# Tuning a minibinder against YoeB

The target is the bacterial mRNA interferase YoeB.

Target sequence: MTVVVYVHYTSDFRRAYRKLPRNIQDAVDKKDKLFRGNPHHPGLKTHKLHKPLKGLWSFWVTRDYRVLFEFIKDGAVFYDVGTHDIYS

Starting binder sequence: QKYTEKFLRELRRMYKRSDAKSRKLIQAAIKEVESYQDEGEKLSYNELRYLKARLQIRIRQAQ

All structures here are computed, and each shift in binding is a prediction that no experiment has checked.

## 1. Positions 44 and 49

The first variant gives the binder lysine in place of Ser44, which grazes the target's Ser88, and valine in place of Arg49, which forms salt bridges with the target's Asp12 and Asp80.

It underperforms badly in silico, with no reliable bound structure. Removing a positive charge from between two aspartates is a plausible cause, though the lysine may share the blame.

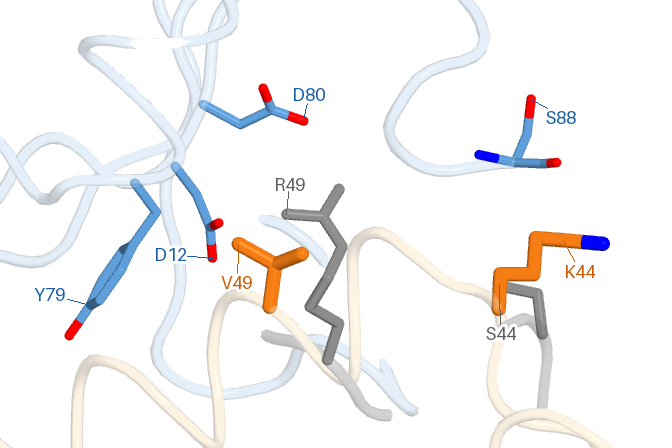
Valine at binder position 49 and lysine at 44 near target Asp12, Asp80 and Ser88, with old side chains gray, new ones orange and target residues blue. In every panel, a dashed line is a polar contact in that particular model; the text follows the consensus of the predictions, so the two can differ.

## 2. Position 50

Isoleucine goes in place of Tyr50, in the binder's third helix. The tyrosine lies against the target's Leu53, Leu68, Asp80, Ile86 and Tyr87, hydrogen bonding to Asp80 and the Ile86 backbone.

This variant is expected to be a stronger binder and becomes the running best. Ile50 keeps only the contacts with the two leucines. A compact, nonpolar side chain may suit this greasy patch well enough to outweigh the lost hydrogen bonds.

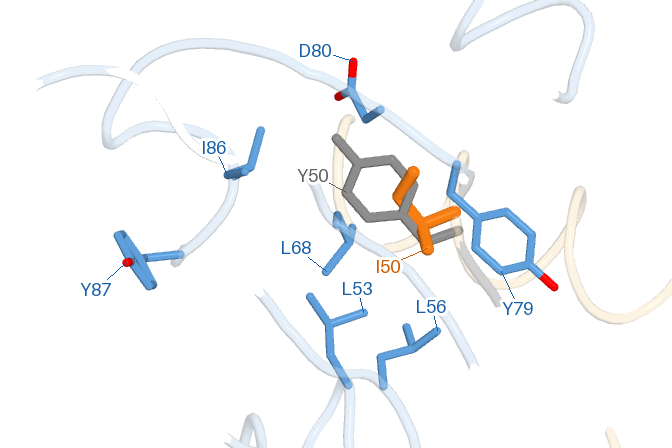
Isoleucine in place of binder Tyr50, with target Leu53, Leu68, Asp80, Ile86 and Tyr87.

## 3. Position 54

Next comes histidine in place of the binder's Arg54, which rests against the target's Glu70 and Tyr79 and hydrogen bonds to the backbone of target Lys54.

By the model, the variant is far less likely to bind, and no dependable complex emerges. Histidine is shorter and mostly uncharged, so it probably cannot span the same partners.

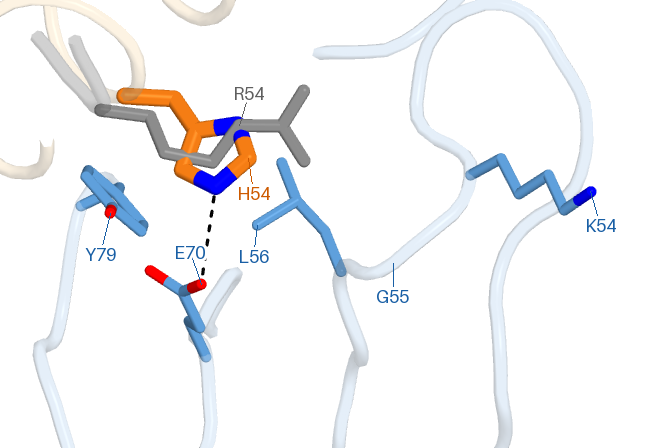
Histidine in place of binder Arg54, with target Lys54, Glu70 and Tyr79.

## 4. Positions 39 and 50

The binder takes serine in place of Glu39, the salt-bridge partner of target Lys51, and leucine in place of Ile50, which touches target Leu53 and Leu68.

A much weaker binder is expected. Ser39 makes no lasting contact, and Leu50 trades the target's Leu68 for Tyr79. The binder's Tyr36 also leaves target Lys51 and hydrogen bonds to the Pro52 backbone. Either the missing charge or leucine's different branching could be responsible.

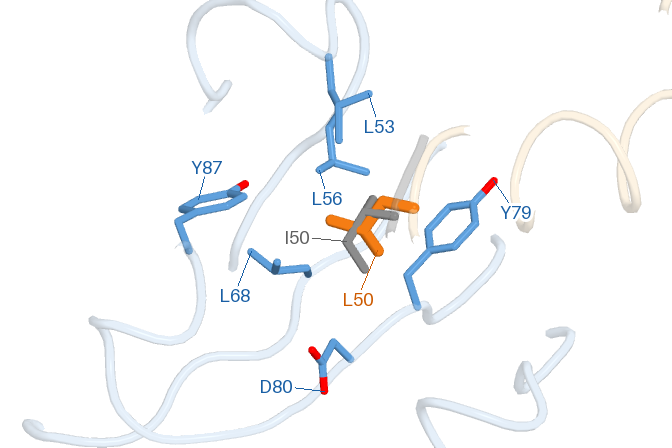
Leucine in place of binder Ile50, with target Leu53, Leu68 and Tyr79.

## 5. Positions 36 and 57

This variant has valine in place of Tyr36, a second-helix residue lying against target Lys51 and Pro52, and phenylalanine in place of Ile57, which meets target Val77.

It performs about as well as the running best in silico and is not kept. Val36 only brushes its neighbours, while Phe57 adds target His8 and Ile72, and the binder's Ile50 reaches target Asp80. A loss and a gain may cancel, or neither may matter much.

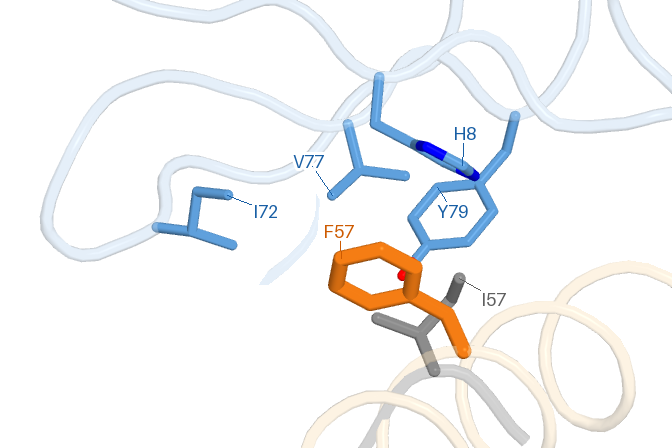
Phenylalanine in place of binder Ile57, with target His8, Ile72 and Val77.

## 6. Position 36

Here arginine stands in place of the binder's Tyr36, the ring beside target Lys51 and Pro52.

The model finds binding much less likely. Arg36 hydrogen bonds to the target's Pro52 backbone, and binder Arg54 gains a salt bridge with target Glu70. However, the binder's Glu39, Leu43 and Glu47 lose contact with target Lys51, Pro52 and Leu53, respectively. A positive charge next to Lys51 may unsettle this whole loop contact.

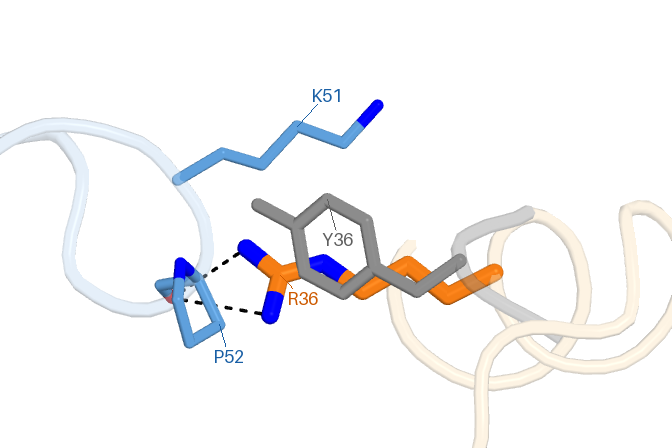
Arginine in place of binder Tyr36, with target Lys51 and Pro52.

## 7. Positions 44 and 50

The changes are asparagine in place of the binder's Ser44, at the fringe of target Ser88, and tryptophan in place of Ile50, which sits against target Leu53 and Leu68.

In silico, the pair heavily underperforms the running best and yields no trustworthy bound arrangement. Tryptophan may be too bulky for a site that prefers isoleucine to tyrosine, but its effect cannot be separated from the asparagine's.

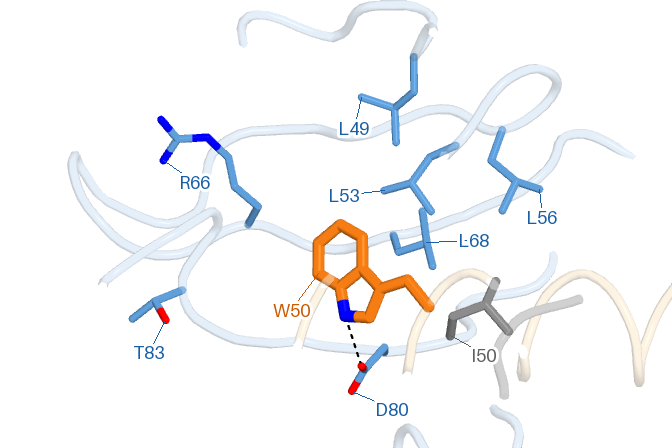
Tryptophan in place of binder Ile50, with target Leu53, Leu68 and Asp80.

## 8. Positions 49 and 53

Methionine goes in place of the binder's Arg49, which pairs with target Asp12 and Asp80, and arginine in place of its Ala53, which tucks against target Tyr79.

This is expected to be a far weaker binder, and the model cannot settle on a complex. Methionine has length but no charge to offer the aspartates, while arginine may crowd the space that alanine fills. Either could explain the drop.

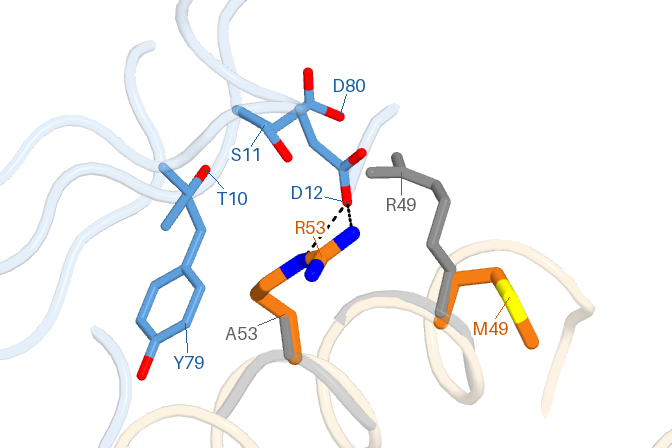
Methionine at binder position 49 and arginine at 53, with target Asp12, Tyr79 and Asp80.

## 9. Positions 43 and 54

The binder receives histidine in place of Leu43, a loop residue touching target Pro52, and glutamine in place of Arg54, which contacts target Lys54, Glu70 and Tyr79.

Binding becomes far less likely by the model, and the binder's placement is uncertain. Variant 3 makes the loss of arginine a suspect, although a more polar neighbour for the proline could also hurt.

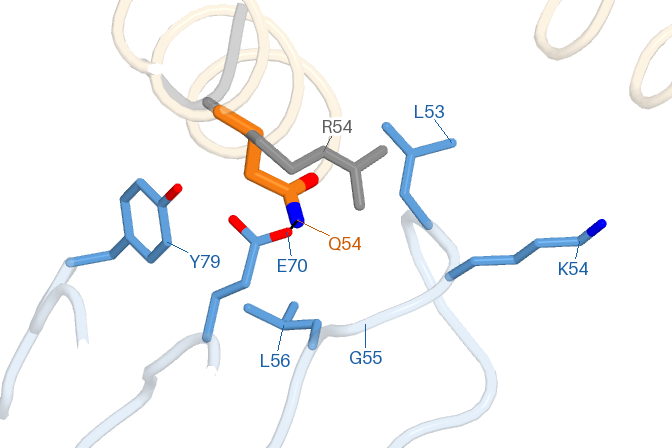
Glutamine in place of binder Arg54, with target Lys54, Glu70 and Tyr79.

## 10. Positions 50 and 57

Valine goes in place of both Ile50 and Ile57 in the binder. The first touches target Leu53 and Leu68, the second target Val77.

The variant outperforms the running best in silico, and both valines carry forward. They keep those contacts, and Val50 also meets target Tyr79. Smaller side chains might let the helix sit closer, though neither change can be credited alone.

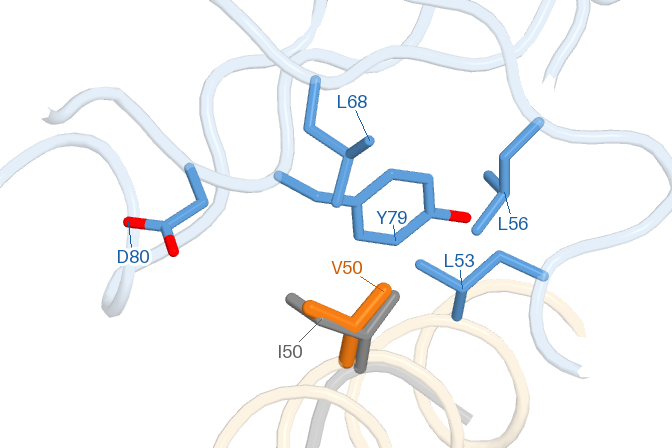
Valine in place of binder Ile50, with target Leu53, Leu68 and Tyr79.

## 11. Positions 16 and 36

This variant puts glycine in place of Lys16, a first-helix residue with no persistent hold on the target, and phenylalanine in place of Tyr36, beside target Lys51 and Pro52.

By the model it is about equally likely to bind, so the running best stands. Gly16 makes no lasting contact either, and Phe36 keeps the tyrosine's partners, suggesting that the hydroxyl adds little.

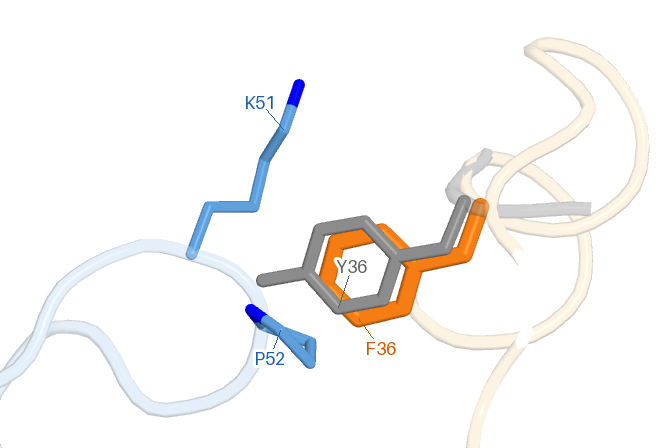
Phenylalanine in place of binder Tyr36, with target Lys51 and Pro52.

## 12. Positions 47 and 61

The binder gets glutamine in place of Glu47, which lies against target Pro52 and Leu53, and arginine in place of Gln61, which skims target Ile72.

A stronger binder is expected, and this becomes the running best. Gln47 adds contacts with target Tyr87 and Ser88, including a hydrogen bond to the Tyr87 backbone, while Arg61 settles against Ile72. Binder Ser44 now hydrogen bonds to the target's Ser88 backbone, and binder Val57 reaches target Tyr79.

Glutamine's amide can donate a hydrogen bond where glutamate cannot, and arginine offers extra reach. Either or both may help.

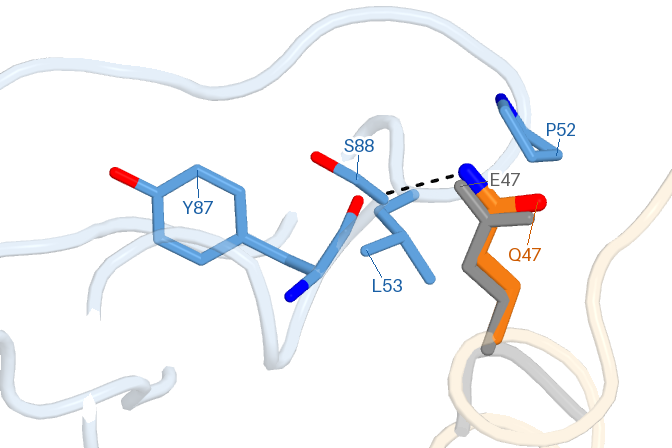
Glutamine in place of binder Glu47, with target Pro52, Leu53, Tyr87 and Ser88.

## 13. Position 36

Phenylalanine in place of the binder's Tyr36, the neighbour of target Lys51 and Pro52, is now the sole change.

Performance in silico is essentially level, and tyrosine stays. The ring keeps both contacts, so the hydroxyl again looks dispensable. A hydrogen bond appears between binder Asn46 and the target's Asp85 backbone, without evident benefit.

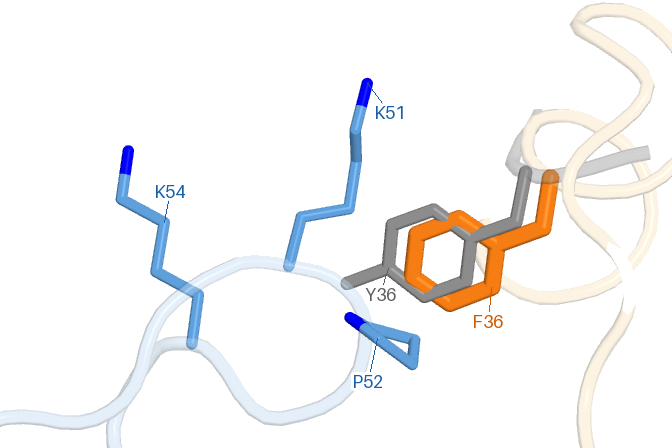
Phenylalanine in place of binder Tyr36, with target Lys51, Pro52 and Lys54.

## 14. Positions 36 and 50

The binder carries phenylalanine in place of Tyr36, next to target Lys51 and Pro52, and isoleucine in place of Val50, next to target Leu53 and Leu68.

Expected binding is about the same, and neither change is kept. Both residues retain their partners. Since Phe36 alone is neutral, isoleucine and valine appear roughly interchangeable at position 50.

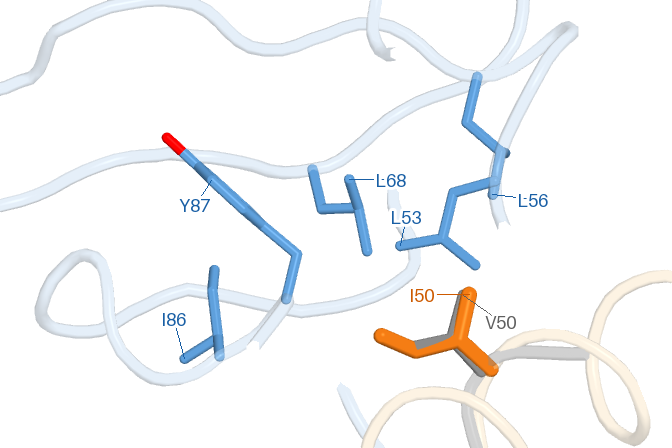
Isoleucine in place of binder Val50, with target Leu53 and Leu68.

## 15. Positions 4 and 54

Serine goes in place of the binder's Thr4, which has no regular target partner, and valine in place of Arg54, which engages target Lys54, Glu70 and Tyr79.

The variant underperforms in silico. Ser4 likewise lacks a partner. Val54 touches target Leu56 and Tyr79 but loses Glu70 and the backbone hydrogen bond. The binder's Gln47 slips off target Leu53, while its Asn46 bonds to the target's Asp85 backbone. Position 54 is the likelier cause.

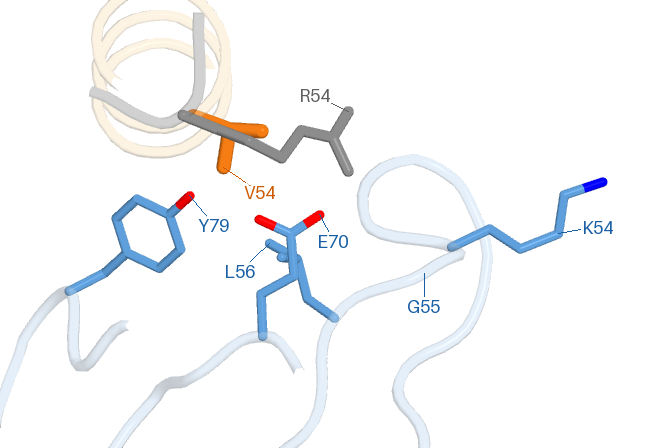
Valine in place of binder Arg54, with target Lys54, Leu56, Glu70 and Tyr79.

## 16. Position 54

Valine in place of the binder's Arg54 now comes alone, replacing the side chain that spans target Lys54, Glu70 and Tyr79.

It is expected to be a weaker binder, so this change suffices for a loss. Val54 again meets target Leu56 and Tyr79, and binder Gln47 again leaves target Leu53. Nonpolar contact apparently cannot make up for arginine's reach, charge and hydrogen bonding.

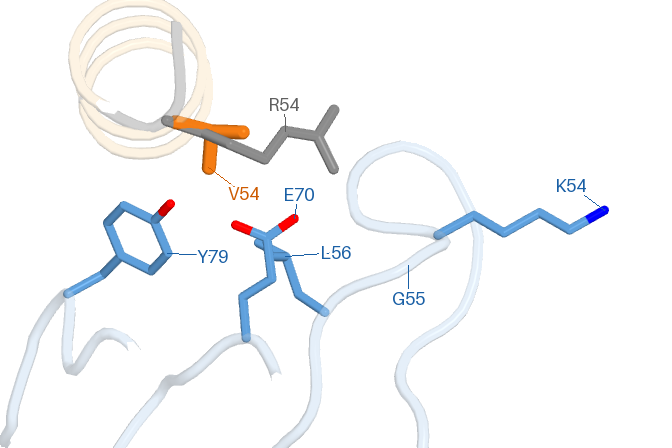
Valine in place of binder Arg54, with target Lys54, Gly55, Leu56, Glu70 and Tyr79.

## The overall best

Variant 12 is the best design, combining Gln47, Val50, Val57 and Arg61. It far outperforms the starting binder in silico, with a confidently predicted interface.

Final binder sequence: QKYTEKFLRELRRMYKRSDAKSRKLIQAAIKEVESYQDEGEKLSYNQLRVLKARLQVRIRRAQ

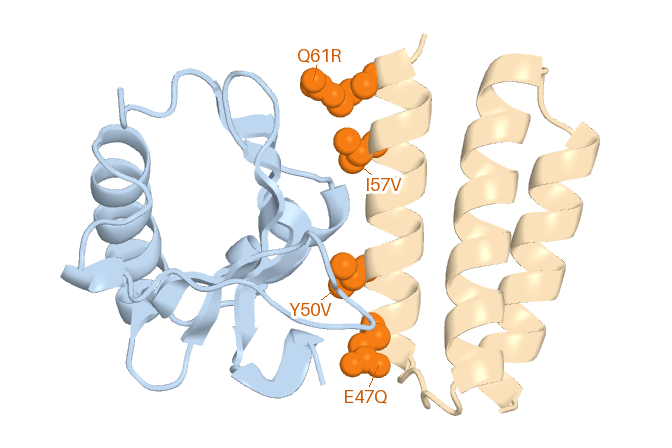
The final complex, with the target pale blue, the binder pale orange and side chains that differ from the start as orange spheres.

## What YoeB wants from a binder

The predictions favor a helix with compact nonpolar contacts flanked by arginines. Binder position 50 suits valine or isoleucine against target Leu53 and Leu68, while Ala53 and Val57 cover target Tyr79 and Val77. Arg54 has the clearest support, since every replacement tried lowers predicted binding. Arg49, facing target Asp12 and Asp80, also looks worth keeping, though it is only changed alongside other residues. Arg58 pairs with target Glu70 but goes untested.

Along the target's Lys51 and Pro52, the model favors keeping tyrosine or phenylalanine at binder position 36, together with Glu39 and Leu43. As a pair, Gln47 and Arg61 extend the interface toward the target's Tyr87 and Ile72.

The predictions argue against arginine at binder position 36, tyrosine at 50 and shorter residues at 54. Leucine or tryptophan at 50, arginine at 53 and replacements for Ser44 also warrant caution, although their poor results all come from paired changes.